Interviewer: Which surface of the target does the binder cover?

Designer: An exposed strand, the loop after it and a nearby helix end on archaemetzincin from a Candidatus Aenigmatarchaeota archaeon. Every structure and effect here is predicted, and none rests on a binding measurement.

Interviewer: The target sequence is: MKIELDLIPLNEVDNKIIDALKDELKEKNFIVRIFAKMNLPKTALNFYRKQYNAEIIIDVLRTMEGYIIGLTEKDLYVRGSNFVFSVAEYDCPCVISIFRLNPIFYKESQDFNLLINRLVKEVLYCIGKIKGLKDCTNPKCIMYRAKSVRDIDFKEKNFCNDCKINNILEGIEL

The starting binder is: MKHKIYLDEELKKQGLAILVLRGTTEEIEKILSLMDKVGIKPKIISSGEPELSAVIPLEQAEQVYEIFRQ

Predicted structure:
């Protein structure tokens, strides 16, 4: 049975990014639904940081049905961090930021394919967390917790064998 | 009570989206009443506990999301 994913743009997200992500996830055997854009909650904005608090965003998303993947081009943080690429926990909505995945953030040339590759890897990581997978110590595994885009770039777009075996033993179909 | 507003390719071309409400009859009727008060008149596709489906103008999606933030 295919896993249905509910992708909700939070503020404006370039449709080319949404379409490319949807295509990549469909190739990985997910059903992807695109939801109507939602504005980020004003209460999540930290004006001085120029970042949105992801914890507040997730609280808003909890009223929605399904495996919710909130996607934004705005920068995110959680209390105690300088930034996060994403926040995902077991059986909760997740939120993912494109902001620091984009090569332009690092003063590099525009590179759409690199951006999409990074985004797909972060989405797959979040799906794993939502389904109950734990962080992995194998830096090539999707479930490795990335601290920089260098970590993300080193990952492959797949779970390592140990994580695949654990999924089967725990009845997690990924 | 849960909700979602998703995009159908054909309805999106017409400026429309699909609203799904999941809850008890009382919860759904309360949400429909709140929507009516703010001028949102969904076209019901199907209704029944635990789910109601309807069509809304896509431009009203944010107003519907705001109902659930209260």
């Amino acid at each position: 049975m295919k896993i249905e994913l509910d992708l909700i743009p939070l503020n404006e997200v370039d449709n080319k990014i949404i379409d490319a992500l949807k295509d990549e996830l469909k190739e990985k055997n997910f059903i992807v639904r695109i939801f109507a854009k939602m504005n980020l909650p004003k209460t999540a904005l930290n004006f001085y940081r120029k970042q949105y608090n992801a914890e507040i965003i997730i609280d808003v998303l909890r009223t929605m049905e399904g495996y919710i993947i909130g996607l934004t081009e705005k920068d995110l943080y959680v209390r105690g961090s300088n930034f996060v690429f994403s926040v995902a926990e077991y059986d909760c909505p997740c939120v993912i930021s494109i902001f620091r995945l984009n090569p332009i953030f690092y003063k590099e040339s525009q590179d759409f394919n690199l951006l999409i590759n990074r985004l797909v890897k972060e989405v797959l990581y979040c799906i794993g967390k939502i389904k109950g997978l734990k962080d992995c110590t194998n830096p090539k595994c999707i479930m490795y917790r990335a601290k920089s885009v260098r970590d993300i770039d080193f990952k492959e777009k797949n779970f390592c064998n140990d994580c695949k075996i654990n999924n089967i033993l725990e009845g997690i179909e990924l | 009570m849960k909700h979602k507003i998703y995009l159908d390719e054909e309805l999106k071309k017409q400026g429309l989206a699909i609203l799904v409400l999941r809850g008890t009859t009382e919860e759904i009727e309360k949400i429909l009443s709140l929507m009516d008060k703010v001028g949102i008149k969904p076209k019901i596709i199907s209704s029944g506990e635990p789910e109601l489906s309807a069509v809304i103008p896509l431009e009203q999606a944010e107003q519907v999301y705001e109902i659930f933030r209260q």

How do they meet?

Designer: The binder's first strand and following loop form backbone hydrogen bonds with target I34, A36, T63 and E65. Its third helix lies against target M38, N39 and V60.

Interviewer: We begin with H3Y. The histidine, in the first strand, packs against target T63 and M64 and hydrogen-bonds to the backbone of T63 and E65. What happens?

Designer: The variant is a better predicted binder and becomes the working design. Tyrosine keeps the packing and the E65 backbone bond. Its larger ring may cover this patch more fully, though the contacts show no obvious gain.

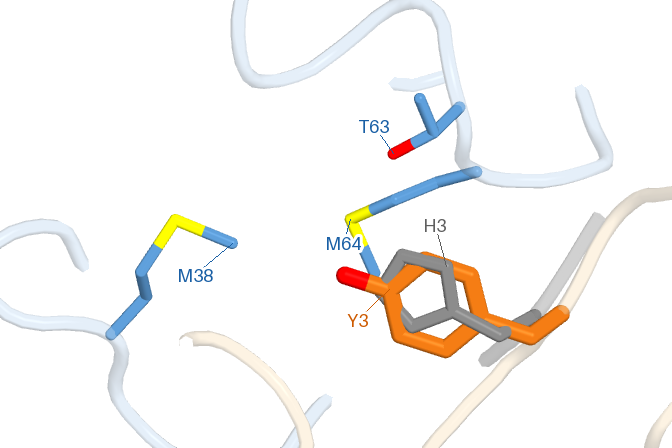
H3Y beside target M38, T63 and M64, with the old side chain gray, the new one orange and target residues blue. Each close-up shows one of several predicted models, with close polar atoms joined by dashes; the text follows the consensus of the predictions, so the two can differ.

Interviewer: Next come L7Q, S33A and S47K. Only the loop leucine has steady contacts, with target I34, F35 and A36.

Designer: This set is expected to reduce affinity sharply, so it is dropped. Glutamine keeps the backbone bond to I34 but loses F35. A polar amide may suit this nonpolar patch poorly, although the other swaps could contribute.

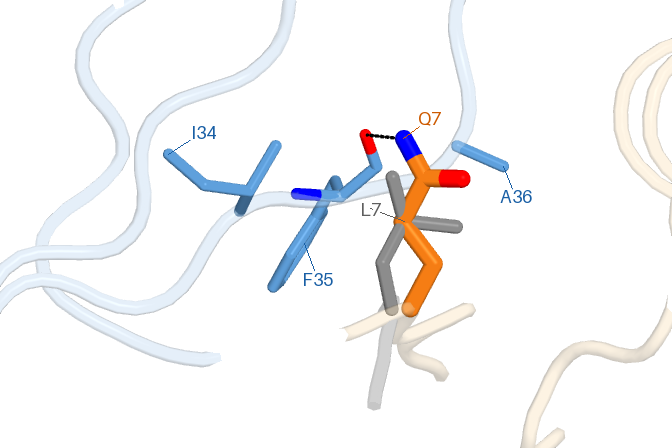
L7Q with target I34, F35 and A36.

Interviewer: What about I5Y, E62K and Y65F? Binder I5 pairs with target A36. In the third helix, E62 bonds to target N39's backbone, while Y65 bonds to A36's and packs against I8, M38 and M64.

Designer: The variant badly underperforms in silico, and no reliable bound arrangement emerges. Added bulk, a reversed charge and a missing hydroxyl are all possible causes.

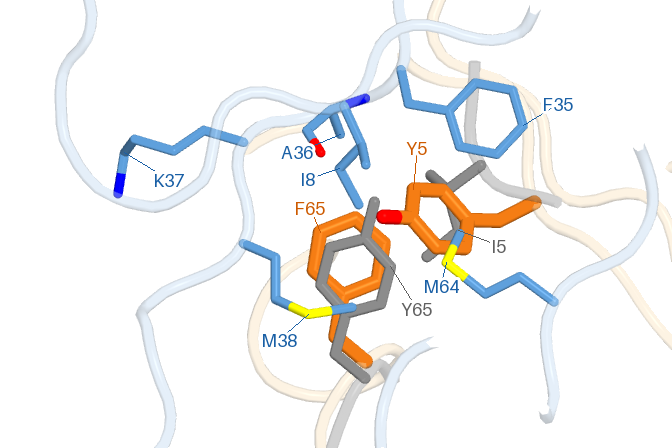
Y65F and I5Y laid onto the earlier design's pose, near target I8, F35, A36, K37, M38 and M64.

Interviewer: And K2E, Y6W and E62D? Binder K2 bonds to target R62's backbone and lies along T63 to E65. Binder Y6 rests on target F35, and E62 on N39.

Designer: That gives a far poorer predicted binder, whose placement is uncertain. The new glutamate might be repelled by target E65, but this round cannot separate the swaps.

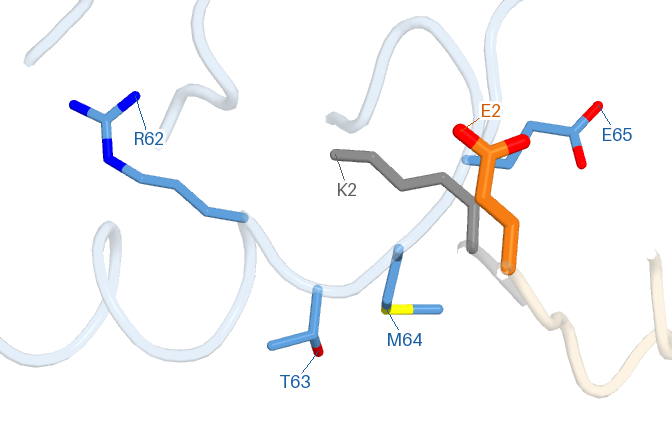
K2E near target R62, T63, M64 and E65.

Interviewer: Take R69M alone. This third-helix arginine bonds to target N39's backbone and touches V60.

Designer: It is expected to reduce affinity, so arginine stays in the working design. Methionine packs against target M38 and V60 but cannot make the hydrogen bond, which in this setting seems to outweigh the nonpolar contact.

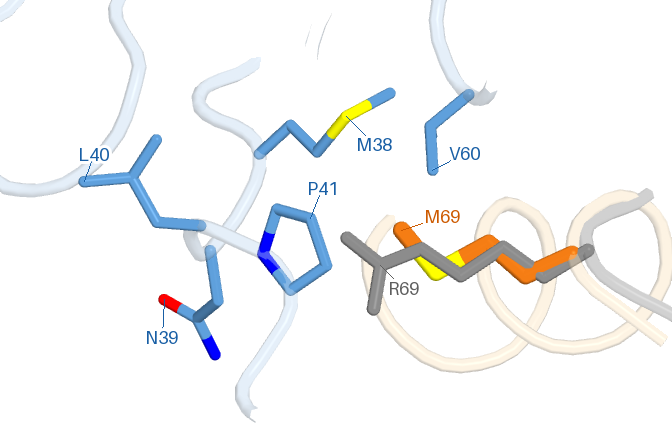
R69M among target M38, N39, L40, P41 and V60.

Interviewer: How does I5A fare? The isoleucine packs on target A36, and their backbones are hydrogen-bonded.

Designer: It is a much poorer predicted binder. Alanine only grazes target F35 and M64, and the A36 pairing disappears. New salt bridges, from binder K4 to target D6 and binder E9 to target K22, don't compensate. Isoleucine's branched side chain favors strands and probably holds this one in position.

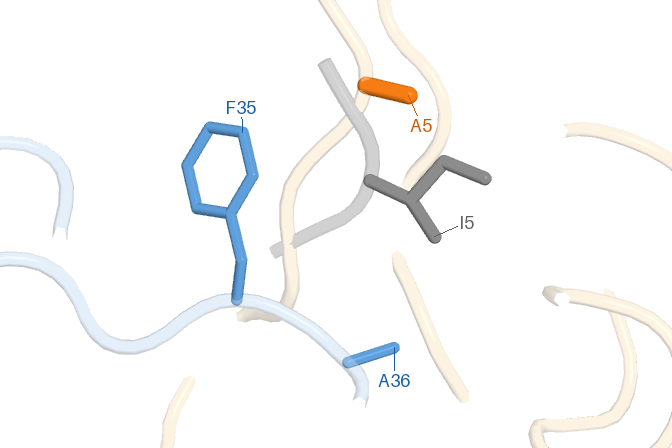
I5A beside target F35 and A36.

Interviewer: Now K2M, L7F and Y65W. The lysine lies along target R62 to E65, the leucine along I34 to A36, and the tyrosine against I8, A36, M38 and M64.

Designer: Together they underperform heavily in silico, leaving no trustworthy pose to inspect. The larger rings may crowd the interface, and methionine lacks lysine's hydrogen-bonding tip.

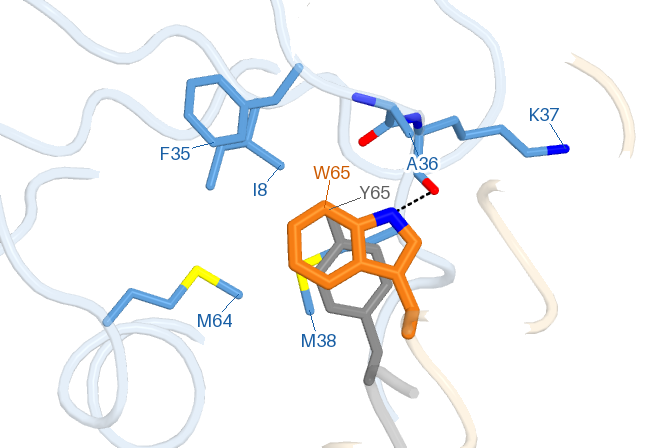
Y65W near target I8, F35, A36, K37, M38 and M64.

Interviewer: Suppose we combine K2R, Y3F and E9M. Binder K2 and Y3 share the target's stretch from R62 to E65, while E9, in the first helix, just brushes target K22.

Designer: A large reduction in affinity is expected. Arginine touches only target E65, phenylalanine only M64, and methionine nothing steadily. The strand's first residues lose their hydrogen bonds to the target, a likely cause that we can't assign to one swap.

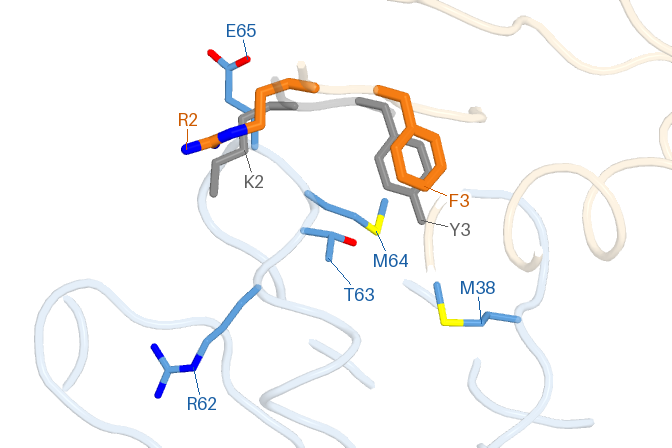
Y3F and K2R with target M38, R62, T63, M64 and E65.

Interviewer: What of K2Y, K4H and E9Q? Binder K2 and E9 start as before. Binder K4 packs against target F35 and E65, close to the similarly charged R33.

Designer: The result is a far poorer predicted binder. Tyrosine retains only target E65, histidine only F35, and glutamine has no lasting contact. Binder Y3 also loses its backbone bond to E65, so any relief of repulsion appears outweighed by a loosened strand.

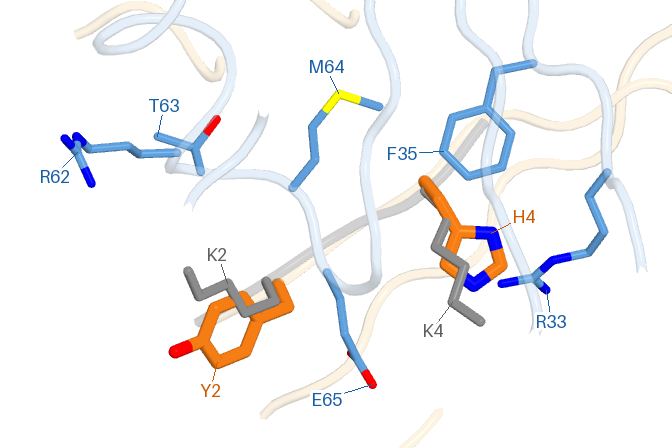
K2Y and K4H near target R33, F35, R62, T63, M64 and E65.

Interviewer: Consider E62N, where the glutamate packs against target N39 and bonds to its backbone.

Designer: Predicted affinity is essentially unchanged, and the working design keeps glutamate. Asparagine bonds to the backbone of both target K37 and N39. Its amide can donate and accept hydrogen bonds, so the negative charge seems dispensable.

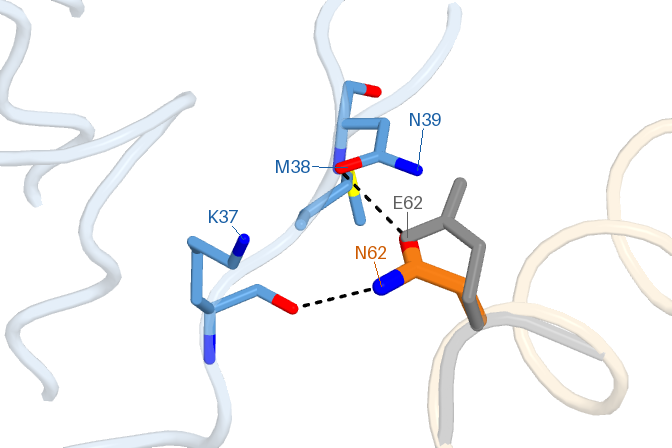
E62N beside target K37, M38 and N39.

Interviewer: And E62R, replacing that same partner of target N39?

Designer: Arginine underperforms by a wide margin in silico. It scarcely reaches N39, and binder R22 stops packing against target E65. A long, positive side chain probably cannot reproduce the backbone bond that glutamate and asparagine make.

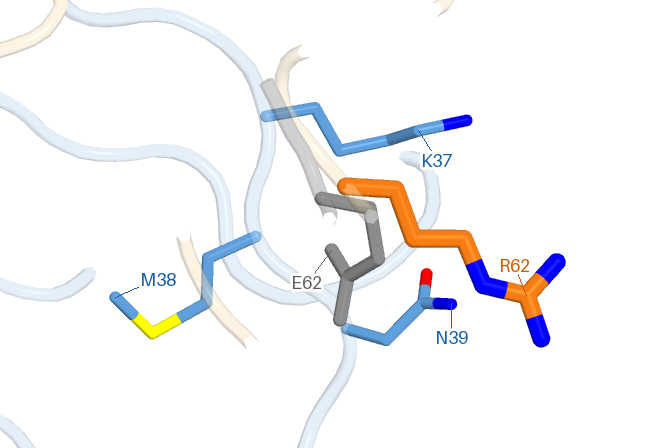
E62R beside target K37, M38 and N39.

Interviewer: Then Y3H, S33P and E62A. The tyrosine contacts target T63 to E65, the glutamate contacts N39, and the serine, in the second helix, has no steady partner.

Designer: These are expected to reduce affinity greatly. Histidine bonds to target T63 but lacks the E65 backbone bond, and alanine hardly meets N39. Proline may also distort its helix. Binder K4 gains a salt bridge to target D6, evidently too little to compensate.

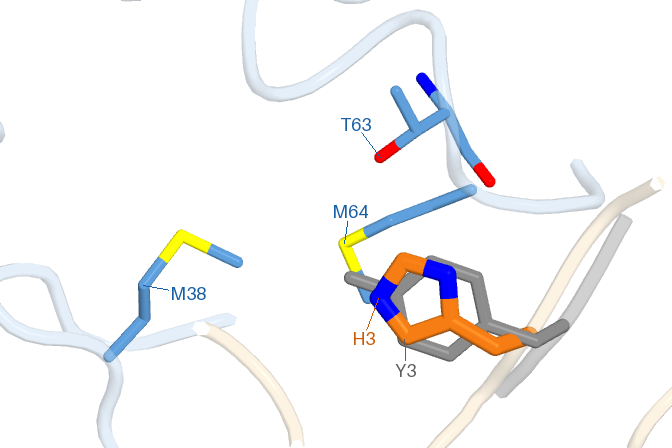
Y3H with target M38, T63 and M64.

Interviewer: How about R22Y, E62N and R69M? Binder R22, in the second strand, forms a salt bridge with target E65. Binder E62 and R69 both bond to target N39's backbone.

Designer: The combination outperforms the working design in silico and replaces it. Tyrosine packs against target E65 without the salt bridge, asparagine bonds to K37 and N39 while touching M38, and methionine covers M38 and V60. Alone, E62N is neutral and R69M unfavorable, so either the tyrosine helps or the swaps work together.

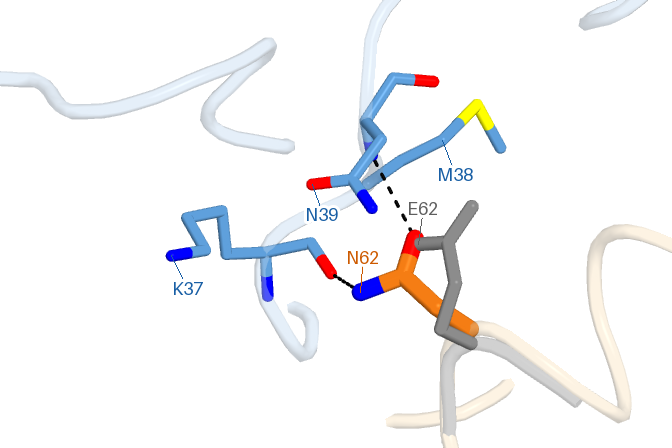
E62N with target K37, M38 and N39.

Interviewer: From there, Y3H, P57T and N62A. Binder Y3 pairs with target T63 and E65, N62 bonds to K37 and N39, and P57 sits in the fourth strand without steady contact.

Designer: This is a poorer predicted binder, so we keep the working design. Histidine preserves the pairing, but alanine loses the hydrogen bonds. Binder L7 also lets go of target I34, and Y65 of I8. The interface seems to shift, despite new contacts from binder K4.

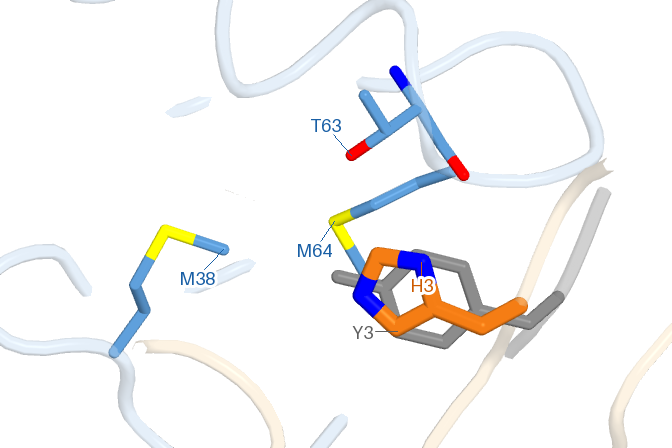
Y3H beside target M38, T63 and M64.

Interviewer: Next are L7A, D8E and V55A. The leucine touches target I34, F35 and A36. Neither its loop neighbor D8 nor fourth-strand V55 has a steady target contact.

Designer: They are expected to enhance affinity, and all three enter the working design. Binder A7 keeps the backbone bond to target I34. Binder E8 forms salt bridges with target K22 and R33 and bonds to I34's backbone, while A55 stays clear. Binder K4 now pairs with target D6, and binder Y6 hydrogen-bonds to target E4 and D6. Glutamate's extra reach, perhaps with room left by alanine, is a plausible explanation, but no swap is isolated.

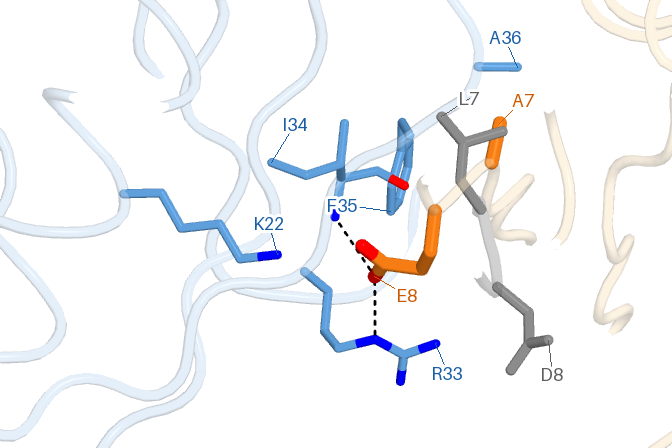
L7A and D8E with target K22, R33, I34, F35 and A36.

Interviewer: What about K4R, Y6S and M69N? Binder K4 and Y6 flank target F35 and hold those bonds to D6 and E4. Binder M69 covers target M38 and V60.

Designer: In silico, the variant strongly underperforms. Arginine loses the D6 salt bridge and sits near target R33's positive charge. Serine keeps only F35, asparagine only V60, and binder E8 loses its bridge to R33. The polar network apparently unravels as the packing shrinks.

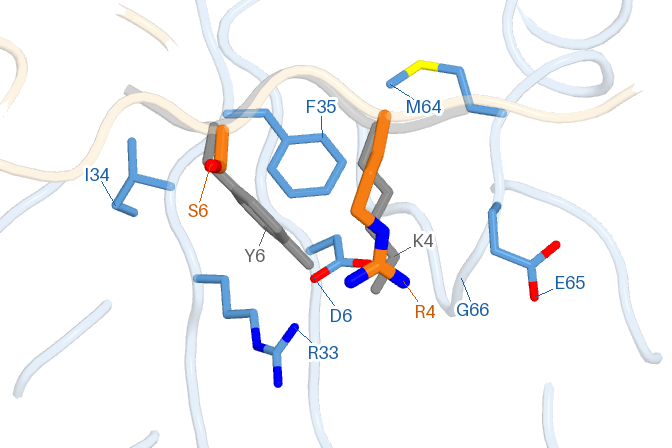
K4R and Y6S near target D6, R33, I34, F35, M64, E65 and G66.

Interviewer: And Y22Q, where the tyrosine rests against target E65?

Designer: Glutamine makes a poorer predicted binder and is not kept. It only skims E65, while binder K2, Y3 and Y6 each lose some contact. The ring probably supports the first strand as well as covering E65.

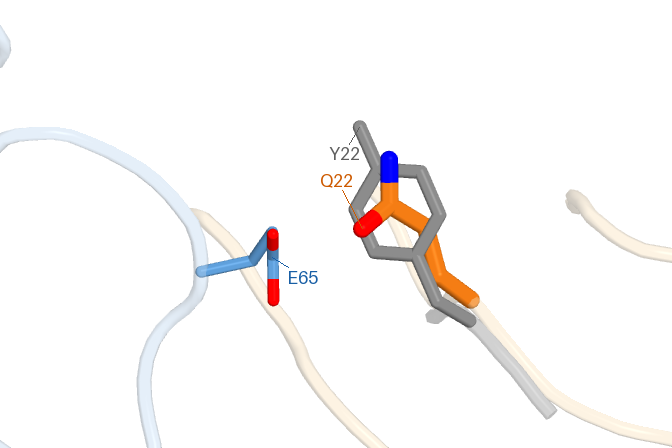
Y22Q beside target E65.

Interviewer: Which design comes out best overall?

Designer: The one carrying H3Y, L7A, D8E, R22Y, V55A, E62N and R69M. It is a far better predicted binder than the start, with a confidently modelled interface.

Its sequence is: MKYKIYAEEELKKQGLAILVLYGTTEEIEKILSLMDKVGIKPKIISSGEPELSAAIPLEQANQVYEIFMQ

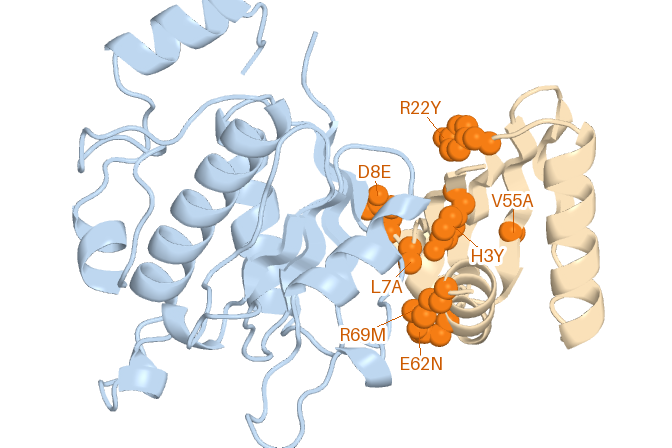
The final complex, target pale blue and binder pale orange, with side chains that differ from the start as orange spheres.

Interviewer: What does this target want from a binder?

Designer: The predictions favor a strand held by backbone bonds to target I34, A36, T63 and E65, with tyrosine at binder position 3 and branched, nonpolar isoleucine at 5. Tyrosine at 22 outperforms glutamine in silico against target E65, and a compact hydrogen-bonding side chain at 62 suits the backbone around target N39.

Other preferences rest on combined swaps and are less certain: lysines at 2 and 4, tyrosine at 6 facing the target's acidic residues, and small A7 beside an E8 that reaches target K22 and R33. Binder Y65 and M69 cover the nonpolar patch around target M38, though methionine is favored only alongside other swaps.

The predictions argue against alanine at 5 and arginine at 62, and more tentatively against extra bulk at 7 or 65. New salt bridges don't appear to make up for lost backbone pairing.